Researcher: The target is the citrate lyase acyl carrier protein from Bacillota: MEIKKAAVAGTMESSDVYVEIKPASDIAVQIESVVAQQFGEEIERVVRQVLEENGVKGAHVSLNDKGAVECVIRARVETAIRRGEGERDQ

The starting binder is a nanobody: QLQLVETGGGLVKPGGSLRLSCVVSGFTSSDYLDAWVRQAPGKELEWVSVIYSYNGRIKYEDSVKGRFTISTDNAKNTLYLQMSSLKPEDTAVYYCARYEFDDDSGDYWGQGTQVTVSS

Predicted complex (target, then binder):
Amino acid sequence: MEIKKAAVAGTMESSDVYVEIKPASDIAVQIESVVAQQFGEEIERVVRQVLEENGVKGAHVSLNDKGAVECVIRARVETAIRRGEGERDQ
Amino acid sequence: QLQLVETGGGLVKPGGSLRLSCVVSGFTSSDYLDAWVRQAPGKELEWVSVIYSYNGRIKYEDSVKGRFTISTDNAKNTLYLQMSSLKPEDTAVYYCARYEFDDDSGDYWGQGTQVTVSS
């Protein structure tokens, strides 16, 4: 799956995560989180896992996490990937 | 608009089993993630399990692997959580949720069902 345009998902609200994704030739993940010192590596692993499971080989992804549960992080990254992929089938 | 309603909670002794159901009604897209999430007294929300609509992939939180099973019955628009080998630590309100990928704010939650594991 190829990221063709910049896209966002989620919100800056408490217990949510705001995700930005952009086209790139490599994978880079940047995390800002209210729990970054304890959980930043775990959040990054989840993000990279979602990218891998969707076959994304090139993207720069930024997250601003306000304490989201892991399934919310997964959902927002999935949404961002879909929006960055471009229009789905006609 | 979606509505999710959980049922099947109750009081059970350690080692017991329960099956939770989540009936989904209303219009939905074909591209979403369904989840079970729980909140123990005085604790933050904790994810339990997820299932993806588009490929059926399933993931479990480590503490429930081998004991809990997520499944769906699309003919009944129902999501299930089969819980076995229940422990006091599983005591929580269990919520079902659907995260639609086509909607910026497409988070839908049930009202929750109480599960209590005690002697």

Where do they meet?

Modeller: Mostly on the target's helices. The site includes a nonpolar patch of Val69, Cys71, Val72 and Ala75, the acidic Glu53, Glu70 and Glu78, and the basic Arg74, Arg76, Arg82 and Arg83. All structures and binding outcomes here are computed, not measured. Numbering is sequential along each chain, with no antibody scheme.

Researcher: What does D31I do in the binder's CDR1?

Modeller: Predicted affinity decreases sharply. Asp31 forms a salt bridge with the target's Arg82, which isoleucine cannot do. That loss is a plausible cause, though the variant has no reliable pose to inspect.

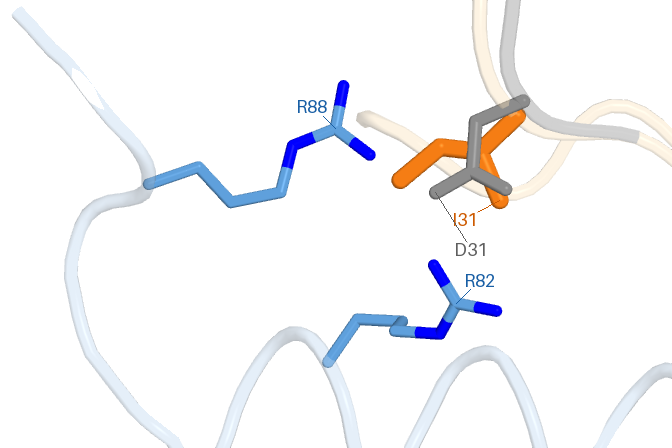
D31I overlaid on the earlier pose near target Arg82 and Arg88, with the old side chain gray, the new one orange and target residues blue. Dashes in these pictures mark polar contacts in a single prediction; a bond that most other predictions lack is treated as absent in the text.

Researcher: And A35W, also in CDR1?

Modeller: It is far less likely to bind, by the model. Ala35 rests against the target's Cys71. No convincing complex emerges with tryptophan, probably because it is too bulky for that space.

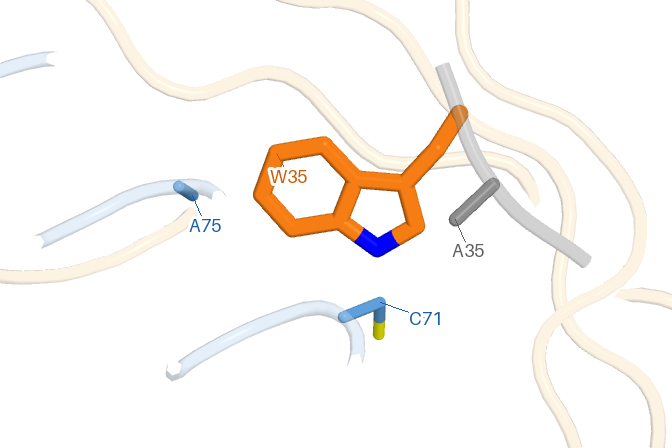
A35W beside target Cys71 and Ala75.

Researcher: What about Y52Q in CDR2?

Modeller: The predicted effect is strongly negative. Tyr52 lies against the target's Glu78, and a flexible glutamine may be a poor substitute for its broad ring. The variant's placement is uncertain.

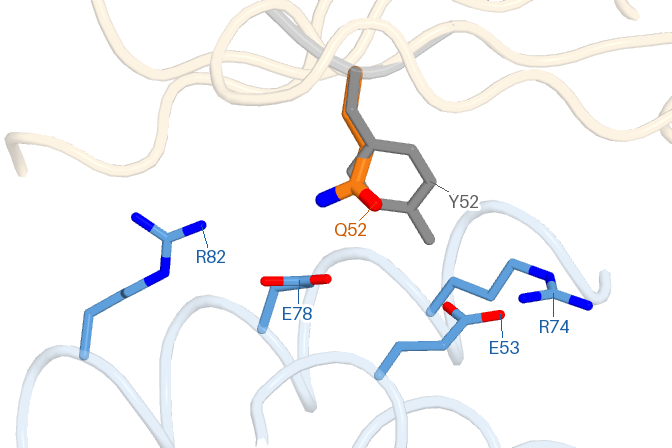
Y52Q overlaid on the earlier pose, with target Glu53, Arg74, Glu78 and Arg82.

Researcher: How does F101S fare in CDR3?

Modeller: It is expected to reduce affinity greatly. Phe101 covers the target's Ala75, Glu78 and Arg82. Serine yields no dependable pose, presumably because it offers too little nonpolar surface.

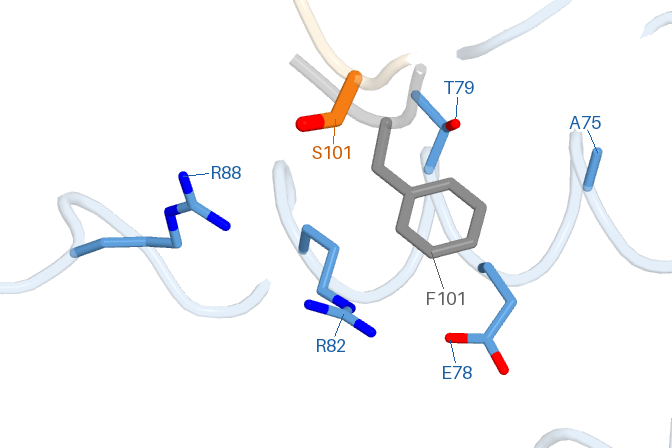
F101S overlaid on the earlier pose, with target Ala75, Glu78, Thr79, Arg82 and Arg88.

Researcher: And E100F, next door?

Modeller: Predicted affinity decreases steeply, and the binder cannot be placed with confidence. Glu100 only grazes the target's Thr79, so its contacts don't explain the result.

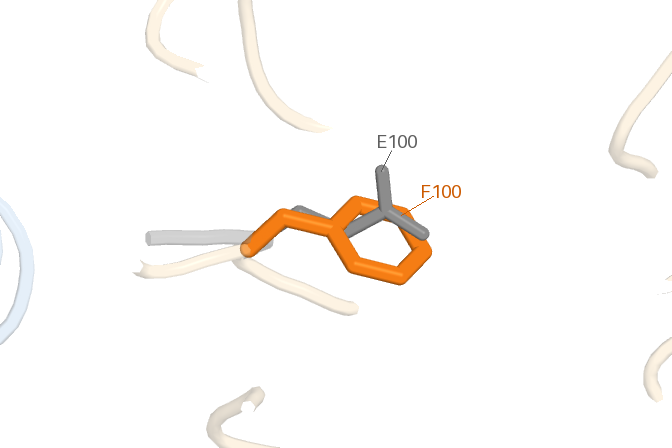
E100F overlaid on the earlier pose, with no target residue close enough to draw.

Researcher: What happens with Y99F in CDR3?

Modeller: Predicted affinity increases greatly, and this variant replaces the start as the running best. Both rings sit on the target's Cys71, Val72 and Ala75, so the likely benefit is removing a hydroxyl from nonpolar surroundings. Elsewhere, binder Trp47 and Tyr52 gain hydrogen bonds to target Glu70 and Glu78 respectively, while binder Asp104 loses its salt bridge to target Arg83.

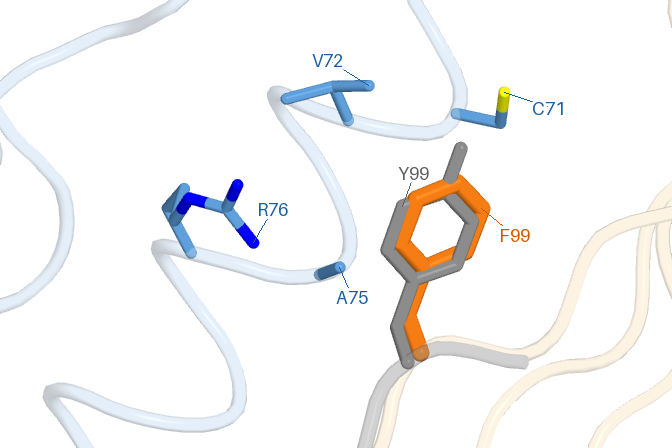
Y99F with target Cys71, Val72, Ala75 and Arg76.

Researcher: With Phe99 kept, what does D107E do in that loop?

Modeller: The variant is less likely to bind, by the model. Either acid forms a salt bridge with the target's Arg76. Glutamate's extra length may fit less comfortably, but the contacts show no clear cause.

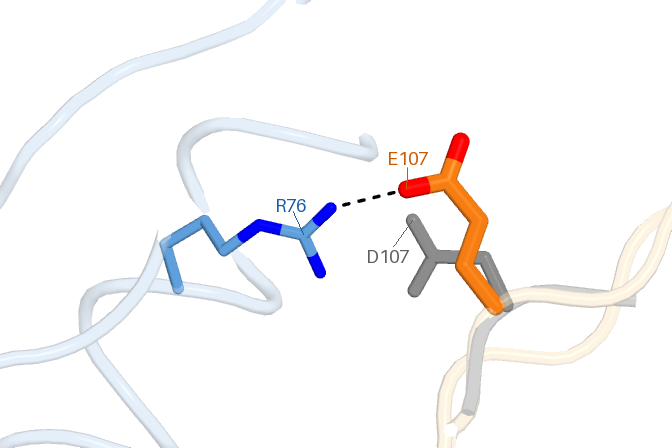
D107E beside target Arg76.

Researcher: And Y54H in CDR2?

Modeller: The predicted effect is positive, so His54 joins Phe99 in the running best. Just before this edit, Tyr54 only brushes the target's Gln90, and histidine makes similarly faint contact with target Arg82. Such marginal contacts leave the gain unexplained.

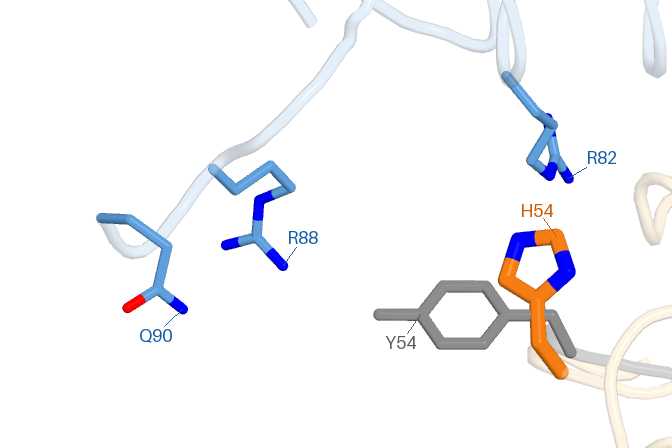
Y54H with target Arg82, Arg88 and Gln90.

Researcher: What if F99Y puts the tyrosine back?

Modeller: That is expected to reduce affinity substantially. The ring still meets target Cys71, Val72 and Ala75. Binder Asp104 regains its salt bridge to target Arg83, and binder Phe101 adds a backbone hydrogen bond to target Thr79. These additions don't compensate, which supports the idea that the hydroxyl is costly here.

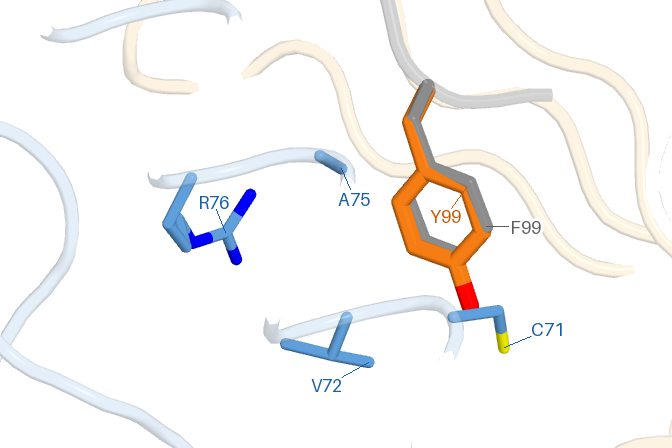
F99Y with target Cys71, Val72, Ala75 and Arg76.

Researcher: How about K59W in CDR2?

Modeller: Predicted affinity decreases sharply. Lys59 forms a salt bridge with the target's Glu53 and lies along its Gln49 and Arg74, despite sharing the arginine's charge. Tryptophan gives no trustworthy pose, and either the lost charge or the added bulk could be responsible.

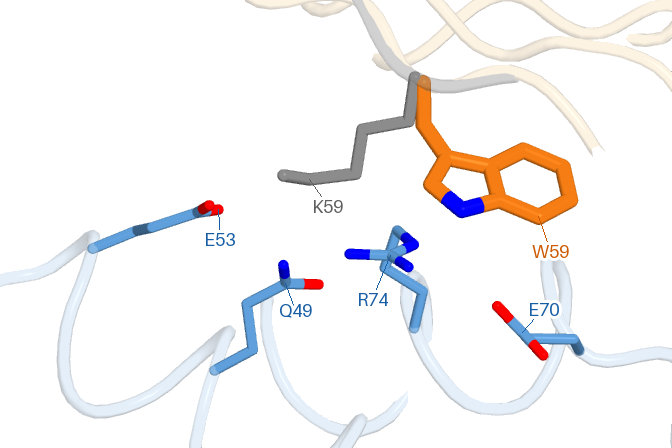
K59W overlaid on the earlier pose, with target Gln49, Glu53, Glu70 and Arg74.

Researcher: What does Y52F do?

Modeller: Its predicted effect is strongly negative. Phenylalanine keeps the ring against the target's Glu78 but loses the hydrogen bond to it. Tyr52's hydroxyl has a carboxylate partner, which probably explains why the same substitution goes opposite ways at binder positions 52 and 99.

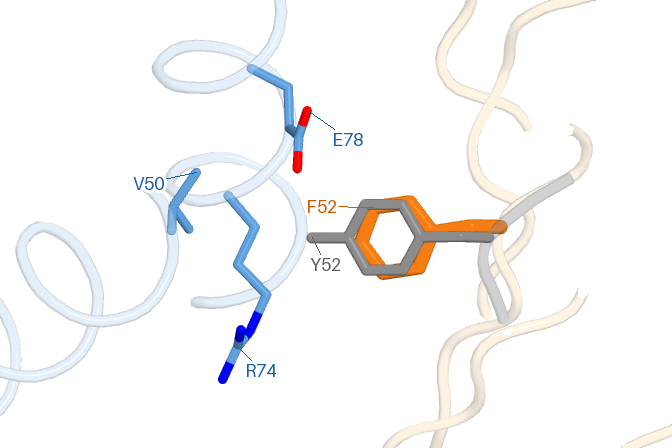
Y52F with target Val50, Arg74 and Glu78.

Researcher: And D107E, now with His54 present?

Modeller: This variant is much less likely to bind, by the model. The salt bridge to target Arg76 persists, but Glu107 also comes near the target's Asp16. Repulsion between the acids may add to the cost of the longer side chain.

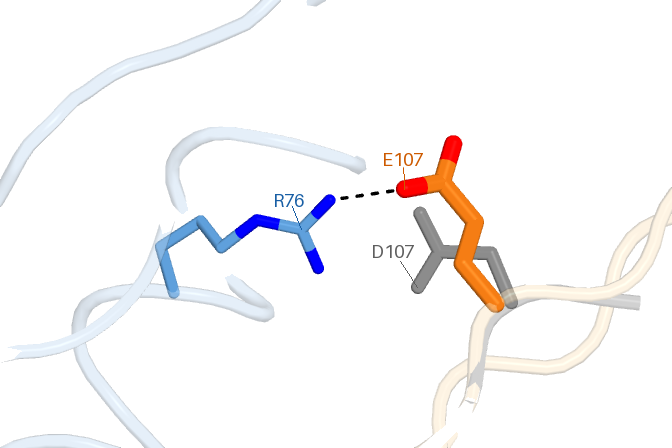
D107E in the His54 design, beside target Arg76.

Researcher: What about Y52D?

Modeller: Predicted affinity decreases greatly. Aspartate gains a salt bridge to target Arg82, but puts a negative charge beside target Glu78, where tyrosine supplied packing and a hydrogen bond. That looks like a poor trade. Other contacts shift too, including loss of the salt bridge from binder Arg57 to target Glu53.

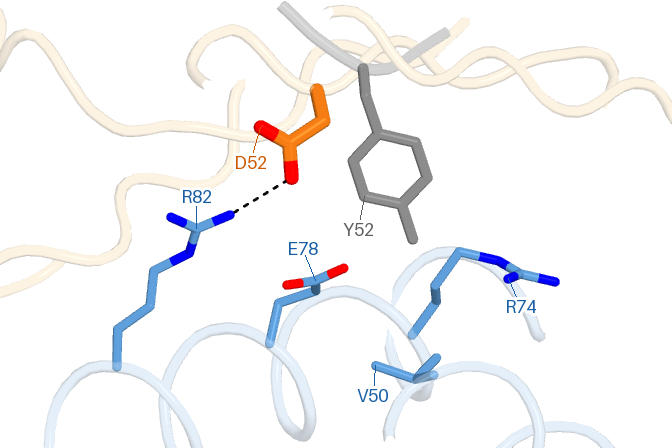
Y52D with target Val50, Arg74, Glu78 and Arg82.

Researcher: How does R57Y fare in CDR2?

Modeller: It is expected to reduce affinity severely. Arg57 rests against the target's Glu53 and pairs with its charge. Tyrosine's large, rigid ring may fit badly where the flexible arginine lies, though there is no credible pose to confirm that.

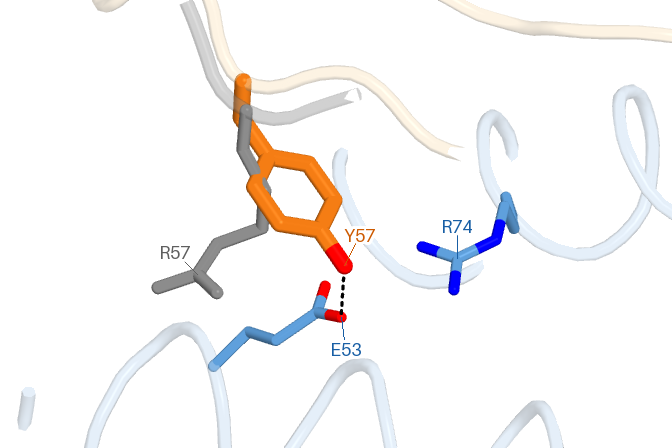
R57Y with target Glu53 and Arg74.

Researcher: What happens with F101Q in CDR3?

Modeller: The predicted effect is strongly negative. Phenylalanine's packing against target Ala75, Glu78 and Arg82 gives way to glancing contacts with Glu78, Thr79 and Arg82. Binder His54 settles against target Arg82, but binder Tyr52 loses its hydrogen bond to target Glu78. As with serine, a polar side chain seems unsuited here.

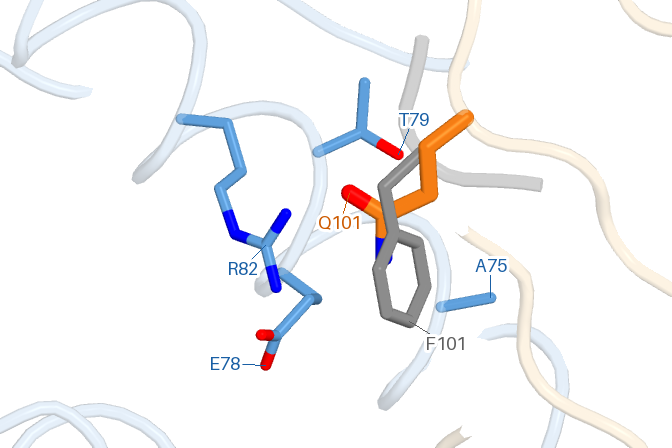
F101Q with target Ala75, Glu78, Thr79 and Arg82.

Researcher: And R57H?

Modeller: Predicted affinity is essentially unchanged, and the running best keeps Arg57. Histidine makes no lasting contact with the target, so arginine's salt bridge to target Glu53 appears dispensable. That suggests tyrosine's problem at this position is its size or shape.

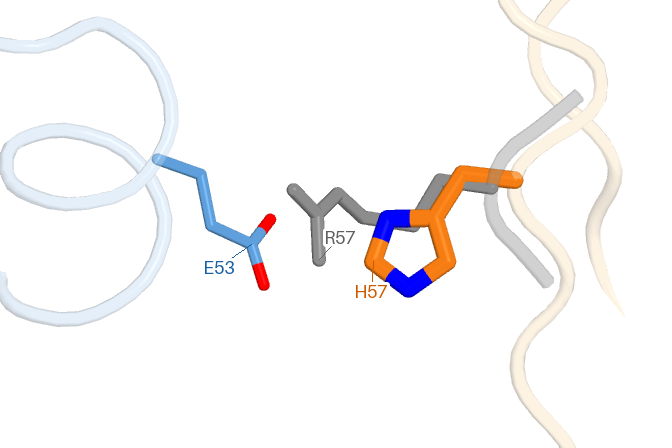
R57H beside target Glu53.

Researcher: What does F101L do?

Modeller: It is expected to enhance affinity, and Leu101 enters the running best. Leucine keeps the packing against target Ala75, Glu78 and Arg82, and there is a new backbone hydrogen bond to target Thr79. The position seems to need nonpolar bulk without requiring a ring.

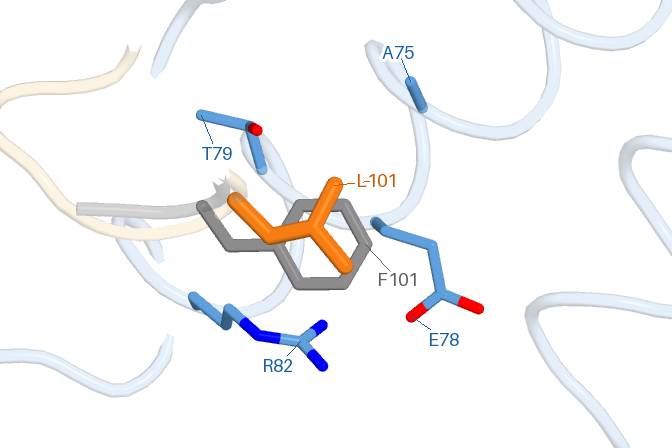
F101L with target Ala75, Glu78, Thr79 and Arg82.

Researcher: And H54W?

Modeller: Predicted affinity decreases. His54 only skims target Arg82, whereas tryptophan leans on target Glu78. Binder Val50 gains contact with target Cys71, but binder Tyr52 loses its packing against target Arg74 and Glu78, along with its hydrogen bond. The large ring may be displacing a more useful neighbor.

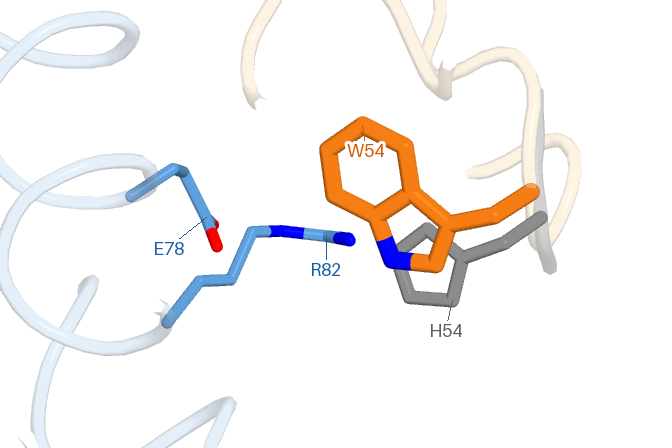
H54W with target Glu78 and Arg82.

Researcher: Which design comes out best overall?

Modeller: Y54H+Y99F+F101L, which has a confidently predicted interface and is far more likely to bind than the start, by the model. Its sequence is: QLQLVETGGGLVKPGGSLRLSCVVSGFTSSDYLDAWVRQAPGKELEWVSVIYSHNGRIKYEDSVKGRFTISTDNAKNTLYLQMSSLKPEDTAVYYCARFELDDDSGDYWGQGTQVTVSS

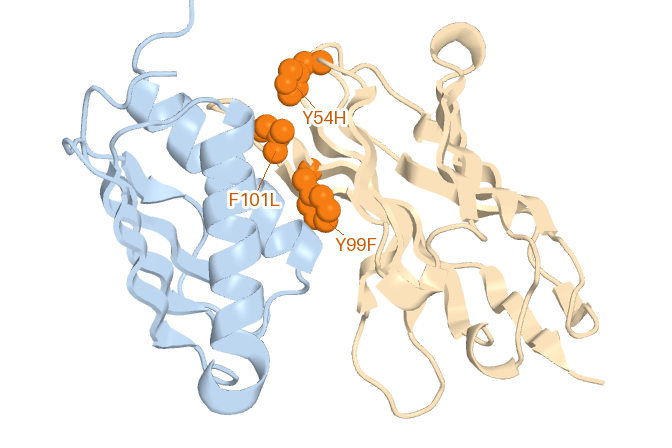
The whole final complex, with the target pale blue, the binder pale orange and the side chains changed by Y54H+Y99F+F101L as orange spheres.

Researcher: So what does this target want from a binder?

Modeller: The predictions favor a nonpolar core: binder Phe99 on target Cys71, Val72 and Ala75, binder Leu101 across target Ala75, Glu78 and Arg82, and the binder's small Ala35 against target Cys71. Around it, they favor the binder's Tyr52 hydrogen bonding to target Glu78, and its Asp31, Lys59 and Asp107 pairing with target Arg82, Glu53 and Arg76 respectively. On the binder, histidine is preferred at 54, and either arginine or histidine serves at 57.

They disfavor tryptophan at binder positions 35, 54 and 59, tyrosine at 57 or 99, phenylalanine at 100 and polar side chains at 101. They also argue against removing the acid at 31, lengthening the one at 107 or replacing Tyr52.